The target is a VRR-NUC domain-containing protein from a marine sediment metagenome.

Target sequence: MKESDLKKTVKDYLQIGMNQGKWYYDRLNSGYAFVGTPQHPRRIKLCREGTSDFMVIMGVPVIDQWDNEAPIHRGCLVRLIFLELKSEKGKQRQEQEWFQKDVEEQGAEYFIIHSIEELQEILG

Starting nanobody, numbered sequentially along the chain: EVQLVESGGGLVQAGGSLGLSCSASGLTDSIKYMGWYRQAPGKQREFVARIFKSGRTDYADTVKGRFTISRDNAKNTVYLQMNSLKPEDTAVYYCSSRVSDGEQYWGQGTLVTVSS

Co-folded model of the target and the binder:
Amino acid sequence: MKESDLKKTVKDYLQIGMNQGKWYYDRLNSGYAFVGTPQHPRRIKLCREGTSDFMVIMGVPVIDQWDNEAPIHRGCLVRLIFLELKSEKGKQRQEQEWFQKDVEEQGAEYFIIHSIEELQEILG
Amino acid sequence: EVQLVESGGGLVQAGGSLGLSCSASGLTDSIKYMGWYRQAPGKQREFVARIFKSGRTDYADTVKGRFTISRDNAKNTVYLQMNSLKPEDTAVYYCSSRVSDGEQYWGQGTLVTVSS
Repeated sequence: MKESDLKKTVKDYLQIGMNQGKWYYDRLNSGYAFVGTPQHPRRIKLCREGTSDFMVIMGVPVIDQWDNEAPIHRGCLVRLIFLELKSEKGKQRQEQEWFQKDVEEQGAEYFIIHSIEELQEILG
Repeated sequence: EVQLVESGGGLVQAGGSLGLSCSASGLTDSIKYMGWYRQAPGKQREFVARIFKSGRTDYADTVKGRFTISRDNAKNTVYLQMNSLKPEDTAVYYCSSRVSDGEQYWGQGTLVTVSS
């Protein structure tokens, strides 16, 4: 499966889950975007090189203690998950390795996925 | 809920090997993946390795080629074989599991000290 086909499949999967209230997701873009007019073009920098393809935010209930009848919820932790999509044989670039280290150091999770089945193991 | 118990920590000389194990009990059918994190003094806890039900494994770059995670399906036990140990690997190693509703469980940790 080409990486572009995987990106479309993953986007559709994440969108369905978001519509169902399971998580928030957004696509992340790196590099530059052209804005303005042909006569007055402007370039703005997007996310840093190496930024993953998607970001997913989901809540996880914090259960401090069980009593015999029900779990006692004290709040909700946030899982912040970065997803890098690669073709079956694709490998992480150096900038992506640096990004992974930086986000994991702050407590986020980072996964390289090659298929929708791998994503379902992580989220589903 | 899931309970995790680590064992196998200790003192080892640089270049040596050490094996850790983590035994899971309780609602173990809900486990999606298990893994290891470590925390050195004065540093944040960092990911080391994980293994999914499918057998997929992930490793931190700093341990690739030296550490191997595996599991025993019959015993709900995950192992971390650590080879070519370096002083930088000195840390408290924590077993962790992620379950189907998204909760994460932690063991109490086991100390690994690598002396030069």

All structures here are computer models, and the binding outcomes are predictions drawn from them, not measurements.

Trial 1. Is the Y33R variant predicted to bind more strongly than the starting design, the initial reference?

Result: No, it is predicted to be weaker. Y33, in the binder's CDR1, hydrogen-bonds to target strand residues R79 and E109. Arginine would bring a positive charge near R79, a possible cause, but the variant has no reliable pose to confirm this.

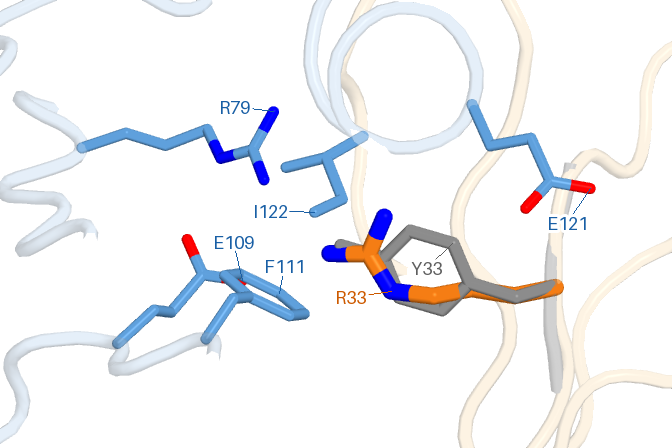
Y33R overlaid on the earlier pose near target R79 and E109, with the old side chain gray, the new one orange and target residues blue. The close-ups each come from a single predicted structure, whose polar contacts are dashed; the text counts only contacts that most of the models share.

Trial 2. Is G102W a gain or a loss for predicted binding?

Result: Seemingly a large gain. In CDR3, G102 only grazes target V60 and R79, whereas tryptophan lays its broad ring against the hydrophobic target loop residues V60 and L77. The pose also shifts: binder framework residues Y37 and Q44 gain hydrogen bonds to target E104 and D102, respectively, while binder Y33 loses its bond to R79. The benefit may come from this repositioning as well as from the ring. G102W joins the reference.

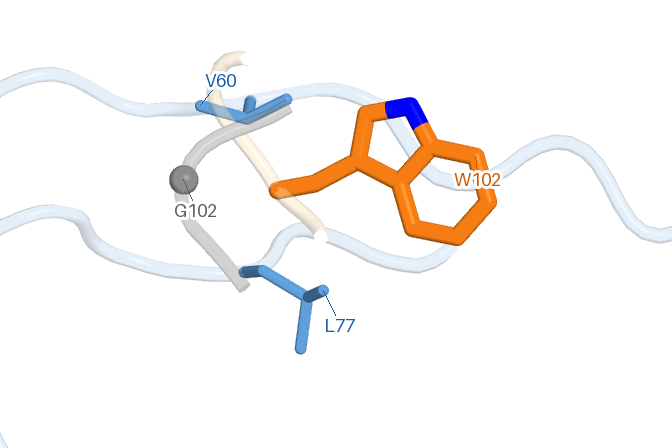
G102W beside target V60 and L77, with the old binder overlaid on the new pose.

Trial 3. Should R98M be considered a downgrade from the reference?

Result: Yes, a large predicted downgrade. R98, in CDR3, forms a salt bridge with target E109, although it lies near the like-charged target R79. Methionine still rests against E109 but cannot pair with its charge. The pose moves, breaking the binder D101 salt bridge to R79 and the W102 contact with target L77. Arginine's polar tip probably helps position the loop.

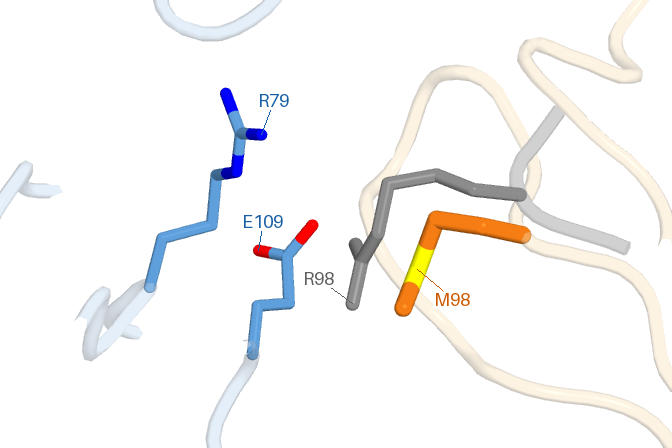
R98M with target R79 and E109.

Trial 4. Does R56K/D101Q give better predicted affinity than the reference has?

Result: No, much poorer predicted affinity. In the reference, CDR2's R56 forms salt bridges with target helix residues E118 and E121, and binder D101 pairs with target R79. Lysine keeps the charge but lacks arginine's broad hydrogen-bonding tip, and glutamine is neutral. No dependable pose emerges, and the two effects cannot be separated.

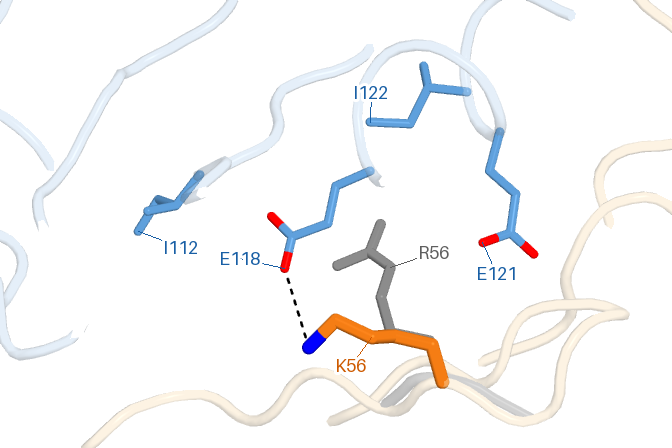
R56K near target E118 and E121.

Trial 5. Is the interaction with the target likely to be reinforced by S54R?

Result: No, it is predicted to be undermined. S54, in CDR2, hydrogen-bonds to target E121. Arginine looks like a natural partner for glutamate, yet it hardly meets E121. A short side chain seems better matched to this spacing.

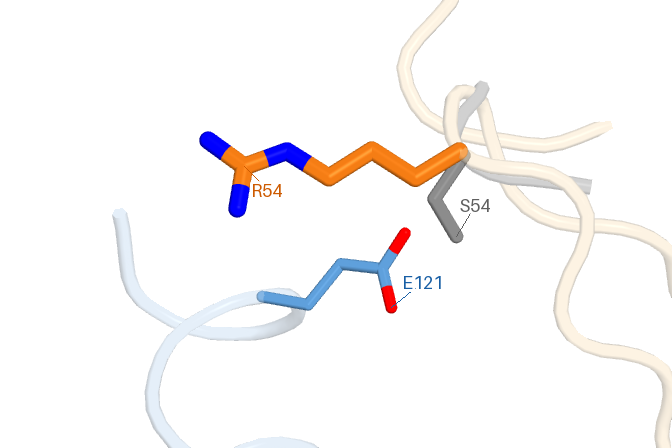
S54R beside target E121.

Trial 6. Is the D101N variant predicted to be a stronger binder than the reference?

Result: Yes, stronger in the prediction. This CDR3 change trades a salt bridge with target R79 for a neutral hydrogen bond. Binder K32 gains hydrogen bonds to the backbone of target E121 and G124, and the binder S54 backbone gains one to E121. These additions may outweigh the lost charge pair. D101N is carried forward.

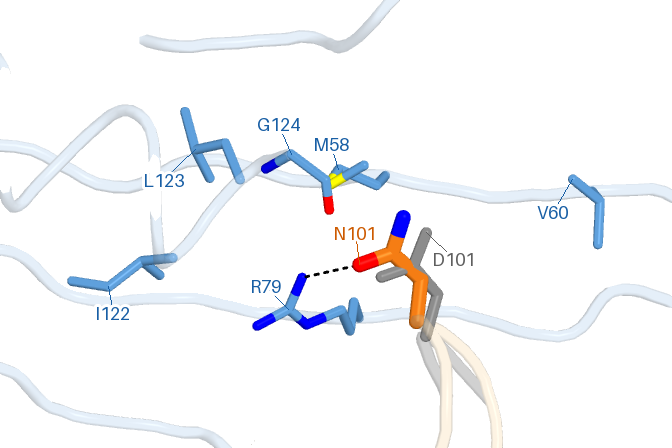
D101N with target V60, R79 and I122.

Trial 7. Would you call R50V/F52Q a gain or a loss for binding?

Result: A large predicted loss. Both CDR2 residues lie against target F111 in the reference. R50 also forms a salt bridge with target E104, and F52 contacts target E121 and I122. Valine gives up charge and reach, and glutamine replaces a ring suited to hydrophobic neighbors. Either could explain why the model finds no convincing pose.

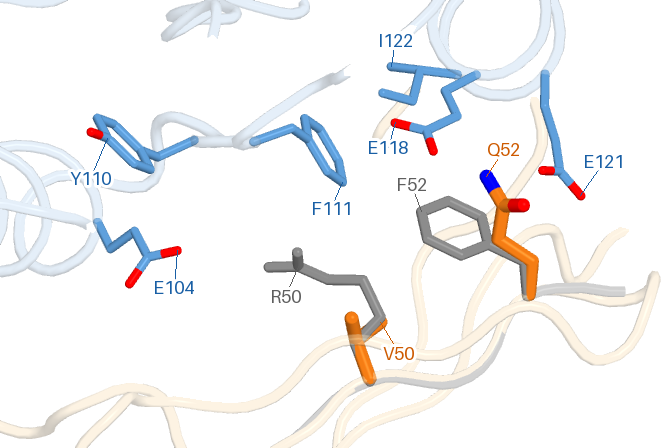
R50V/F52Q overlaid on the earlier pose near target E104, F111 and I122.

Trial 8. Does S30D/V99A amount to a downgrade from the reference?

Result: No, a predicted upgrade. Neither position 30 in CDR1 nor 99 in CDR3 holds a steady target contact, before or after. Elsewhere, binder Q44 and R56 gain hydrogen bonds to the backbone of target K101 and E118, respectively, and binder D61 settles against target K91. Binder K32 leaves the like-charged target R79 but loses its bonds to target E121 and G124. The effect is presumably indirect, and neither change can be credited alone. Both enter the reference.

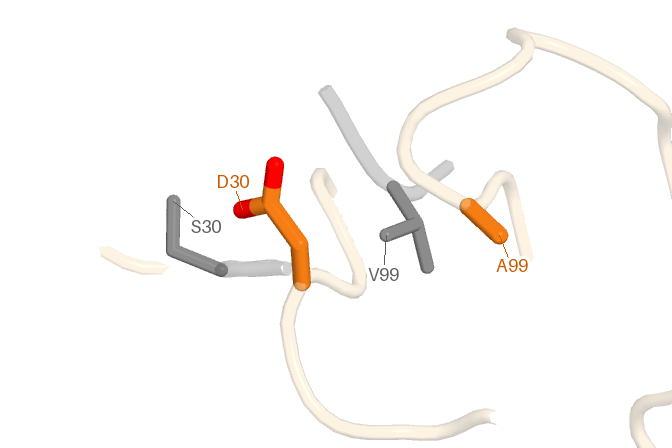
S30D/V99A, with no target residue close enough to draw.

Trial 9. Does R50Y/W102S improve the predicted affinity?

Result: No, predicted affinity is much poorer. Tyrosine might lie against target F111 as R50 does, but it cannot form the salt bridge with target E104. Serine removes the W102 ring, which now rests on target V60 and R79. The pose is uncertain, and either change could be responsible.

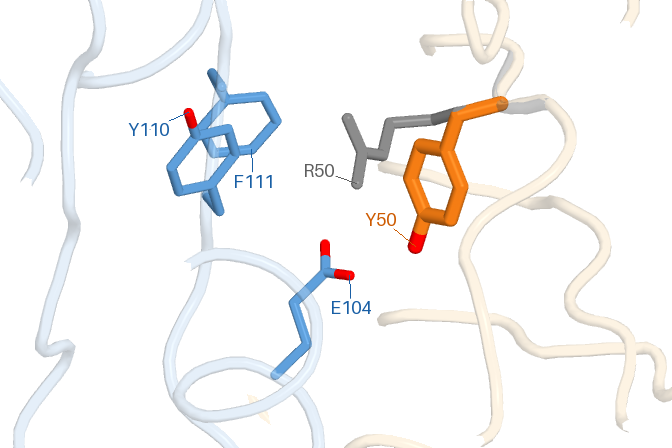
R50Y overlaid on the earlier pose near target E104, Y110 and F111.

Trial 10. Is R56N/E103R likely to reinforce the interaction?

Result: No, the model suggests it is undermined. Asparagine keeps a hydrogen bond to target E121 but loses R56's salt bridges with E118 and E121 and its bond to the E118 backbone. Binder position 103, in CDR3, has no lasting target contact in either form. That makes R56N the likelier cause, though it is not isolated.

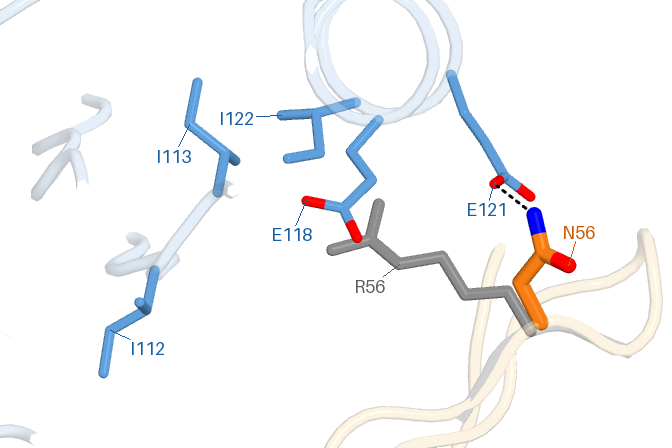
R56N near target E118 and E121.

Trial 11. Is the Y33D/R56M variant expected to bind more strongly than the reference?

Result: No, it is expected to be far weaker, and no trustworthy pose is found. Y33 now hydrogen-bonds to target E109 and lies against target F111. Aspartate would remove the ring and bring a negative charge near E109, while methionine at 56 cannot form salt bridges with target E118 and E121. Both changes plausibly hurt.

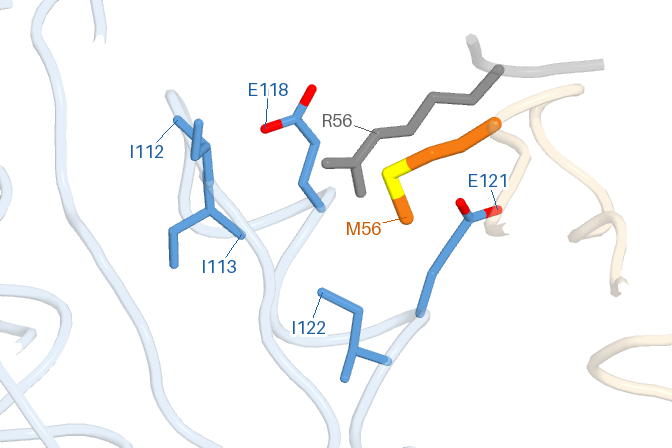
R56M near target I112, E118 and E121.

Trial 12. Is F52Y/R98Q, on the model's evidence, a gain or a loss?

Result: Seemingly a large loss, with the pose unresolved. Tyrosine adds a hydroxyl where F52 nestles against target F111, E121 and I122. Glutamine shortens and neutralizes R98, which in this reference lies along target E109 and hydrogen-bonds to the target G107 backbone. Trial 3 casts suspicion on R98Q but does not clear F52Y.

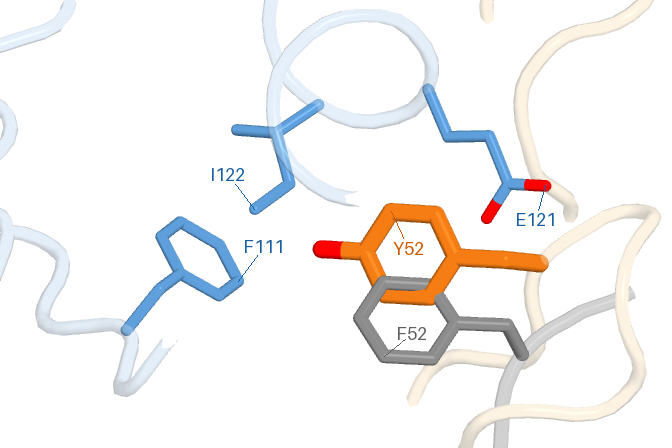
F52Y with target F111, E121 and I122.

Trial 13. Should W102G count as a downgrade from the reference?

Result: No, essentially a lateral move in the prediction. Glycine gives up the ring's contact with target V60 and only brushes target R79. Meanwhile, binder K32 comes to rest against R79 despite their like charges, and binder R50 gains a hydrogen bond to the target Y110 backbone. These contacts may compensate. The tryptophan that helped in trial 2 thus appears dispensable after the intervening changes, though the reference keeps it.

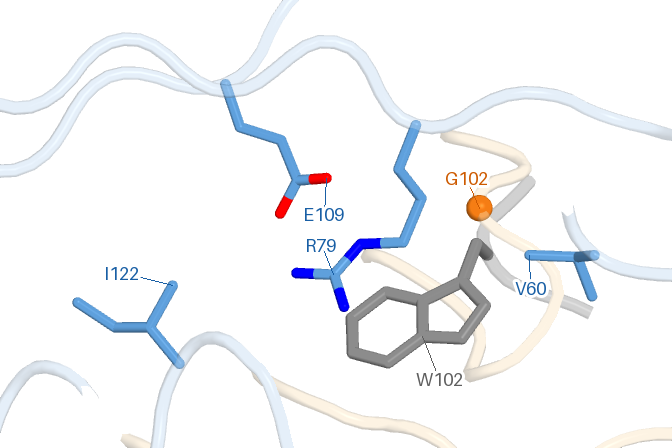
W102G with target V60 and R79.

Trial 14. Does N101Q give this binder better predicted affinity?

Result: No, poorer predicted affinity. By now N101 only skims target V60 and L77, and the longer glutamine only skims L77. Binder R56 loses its hydrogen bond to the target E118 backbone, which may contribute, but the local contacts explain little.

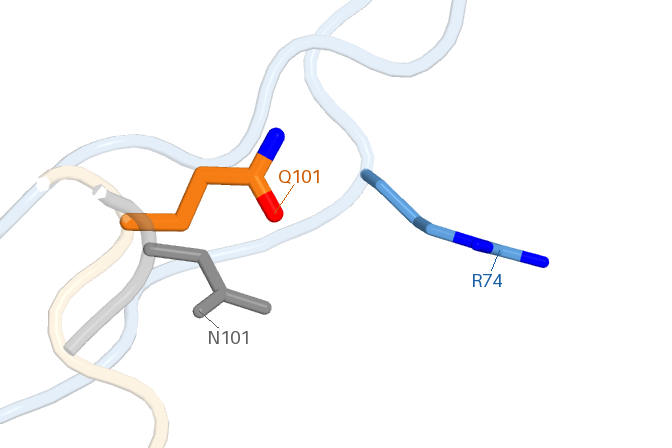
N101Q near target R74.

Trial 15. Is the interaction likely to be reinforced by Y33T?

Result: No, it is predicted to be severely undermined, with no credible pose. Threonine keeps a hydroxyl but is probably too short to reach target E109, and it has no ring to set against target F111. Together with trial 1, this suggests that polarity alone cannot replace tyrosine.

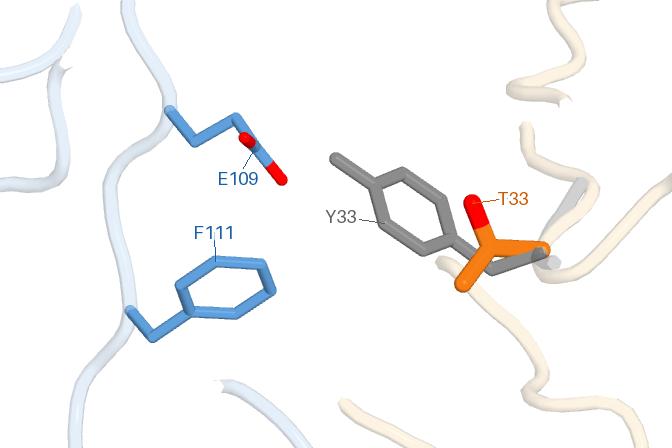
Y33T overlaid on the earlier pose near target E109 and F111.

Trial 16. Is the N101Y variant a stronger predicted binder than the reference?

Result: No, the two are predicted to be about equivalent. Where asparagine makes only glancing contact, tyrosine spreads over target V60, P61 and V62 and hydrogen-bonds to the target I63 backbone. The contacts do not explain why this brings no gain. N101 stays.

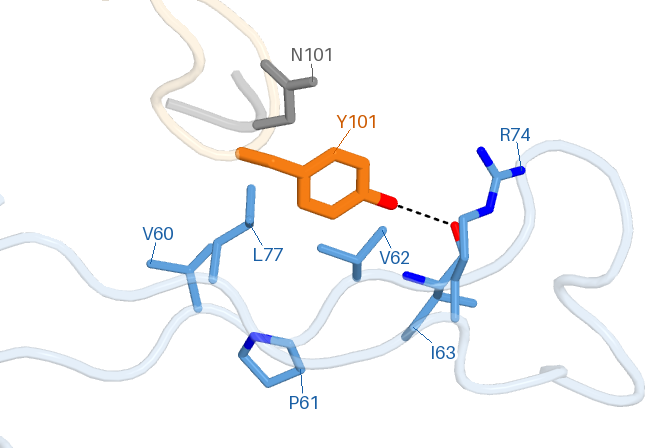
N101Y with target V60, P61, V62 and I63.

Trial 17. Would you expect R56H to be a gain or a loss for binding?

Result: A predicted loss. Histidine still touches target E118, but the salt bridges with E118 and E121 and the backbone hydrogen bond disappear. Being shorter and mostly uncharged, it probably cannot serve this acidic stretch of helix as arginine does.

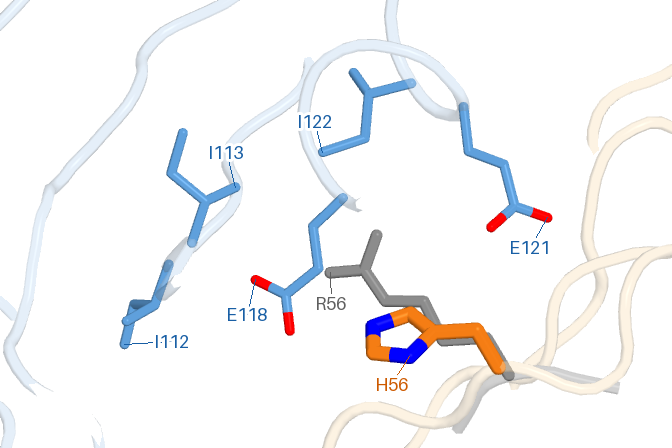
R56H near target E118 and E121.

Trial 18. Should Y33F/W102E be regarded as a downgrade?

Result: Yes, a large predicted downgrade. Phenylalanine keeps the contact with target F111 but lacks the hydroxyl that bonds to target E109. Glutamate at 102 still touches target V60 and R79 and even adds a salt bridge with R79. However, binder K32 and R98 now lie near that like-charged arginine, and binder Q44 lets go of target K101. The missing hydroxyl is a plausible cause, but it is not tested alone.

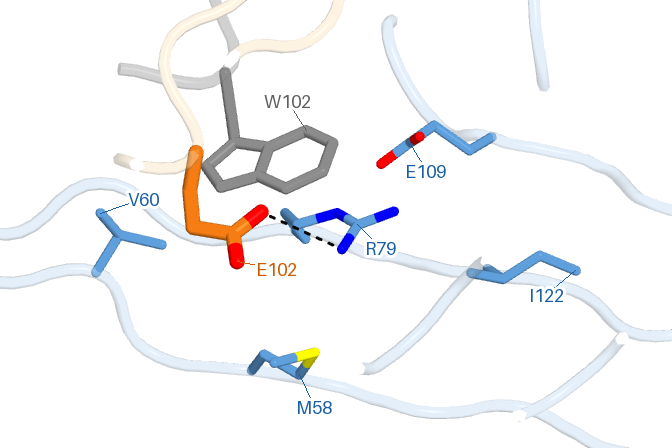
W102E with target V60, R79 and E109.

Trial 19. Does S54R/W102F raise the predicted affinity above that of the reference?

Result: No, predicted affinity is poorer. Arginine at 54 again forfeits the hydrogen bond to target E121, and binder R56 loses its salt bridge there. Phenylalanine at 102 contacts target R79 but no longer V60. New bonds from binder R50 and R56 to the backbone of target Y110 and I112 apparently do not compensate. S54R hurt alone in trial 5 and could account for this result.

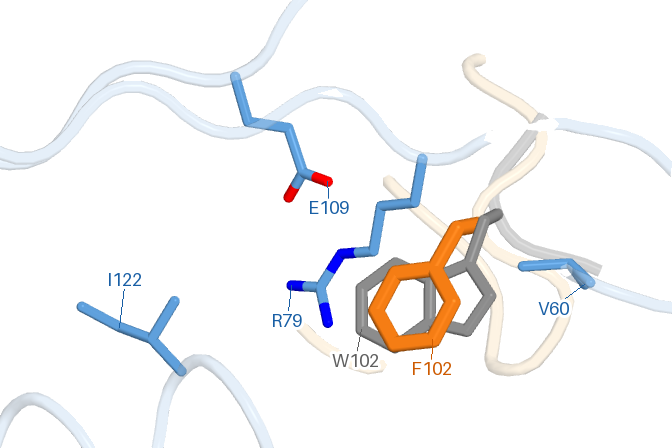
W102F with target V60 and R79.

The best design overall is the trial 8 reference, carrying S30D/V99A/D101N/G102W. It is predicted to bind far better than the start, with moderate confidence in the modeled interface.

Final sequence: EVQLVESGGGLVQAGGSLGLSCSASGLTDDIKYMGWYRQAPGKQREFVARIFKSGRTDYADTVKGRFTISRDNAKNTVYLQMNSLKPEDTAVYYCSSRASNWEQYWGQGTLVTVSS

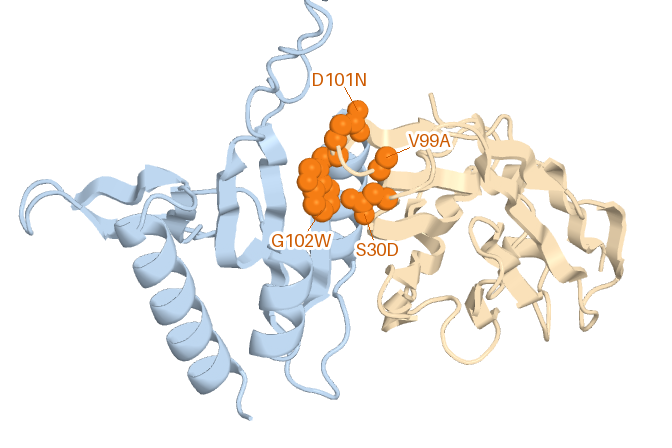
The whole final complex, with the target pale blue, the binder pale orange and the changed side chains as orange spheres.

The predictions favor a binder that covers target F111 and I122 and supplies partners for the surrounding glutamates. On the binder, that means tyrosine at 33, with a ring for F111 and a hydroxyl for E109, and arginine at 56 for E118 and E121. It also means a small hydrogen-bonding residue at 54 for E121 and arginine at 98 alongside E109. R50, paired with target E104, and F52, against F111 and I122, look worth keeping, although they were changed only in combinations. Binder framework residues Y37, Q44, E46 and D61 extend the interface but were not varied.

CDR3's contact with target V60 appears more tolerant. Tryptophan at 102 helps early but is later matched by glycine, while at 101 asparagine beats aspartate and glutamine and ties with tyrosine. The predictions argue against replacing Y33, R56 or R98, and against arginine at 54. They also caution against assuming that more contact, or a salt bridge to target R79, makes a better design.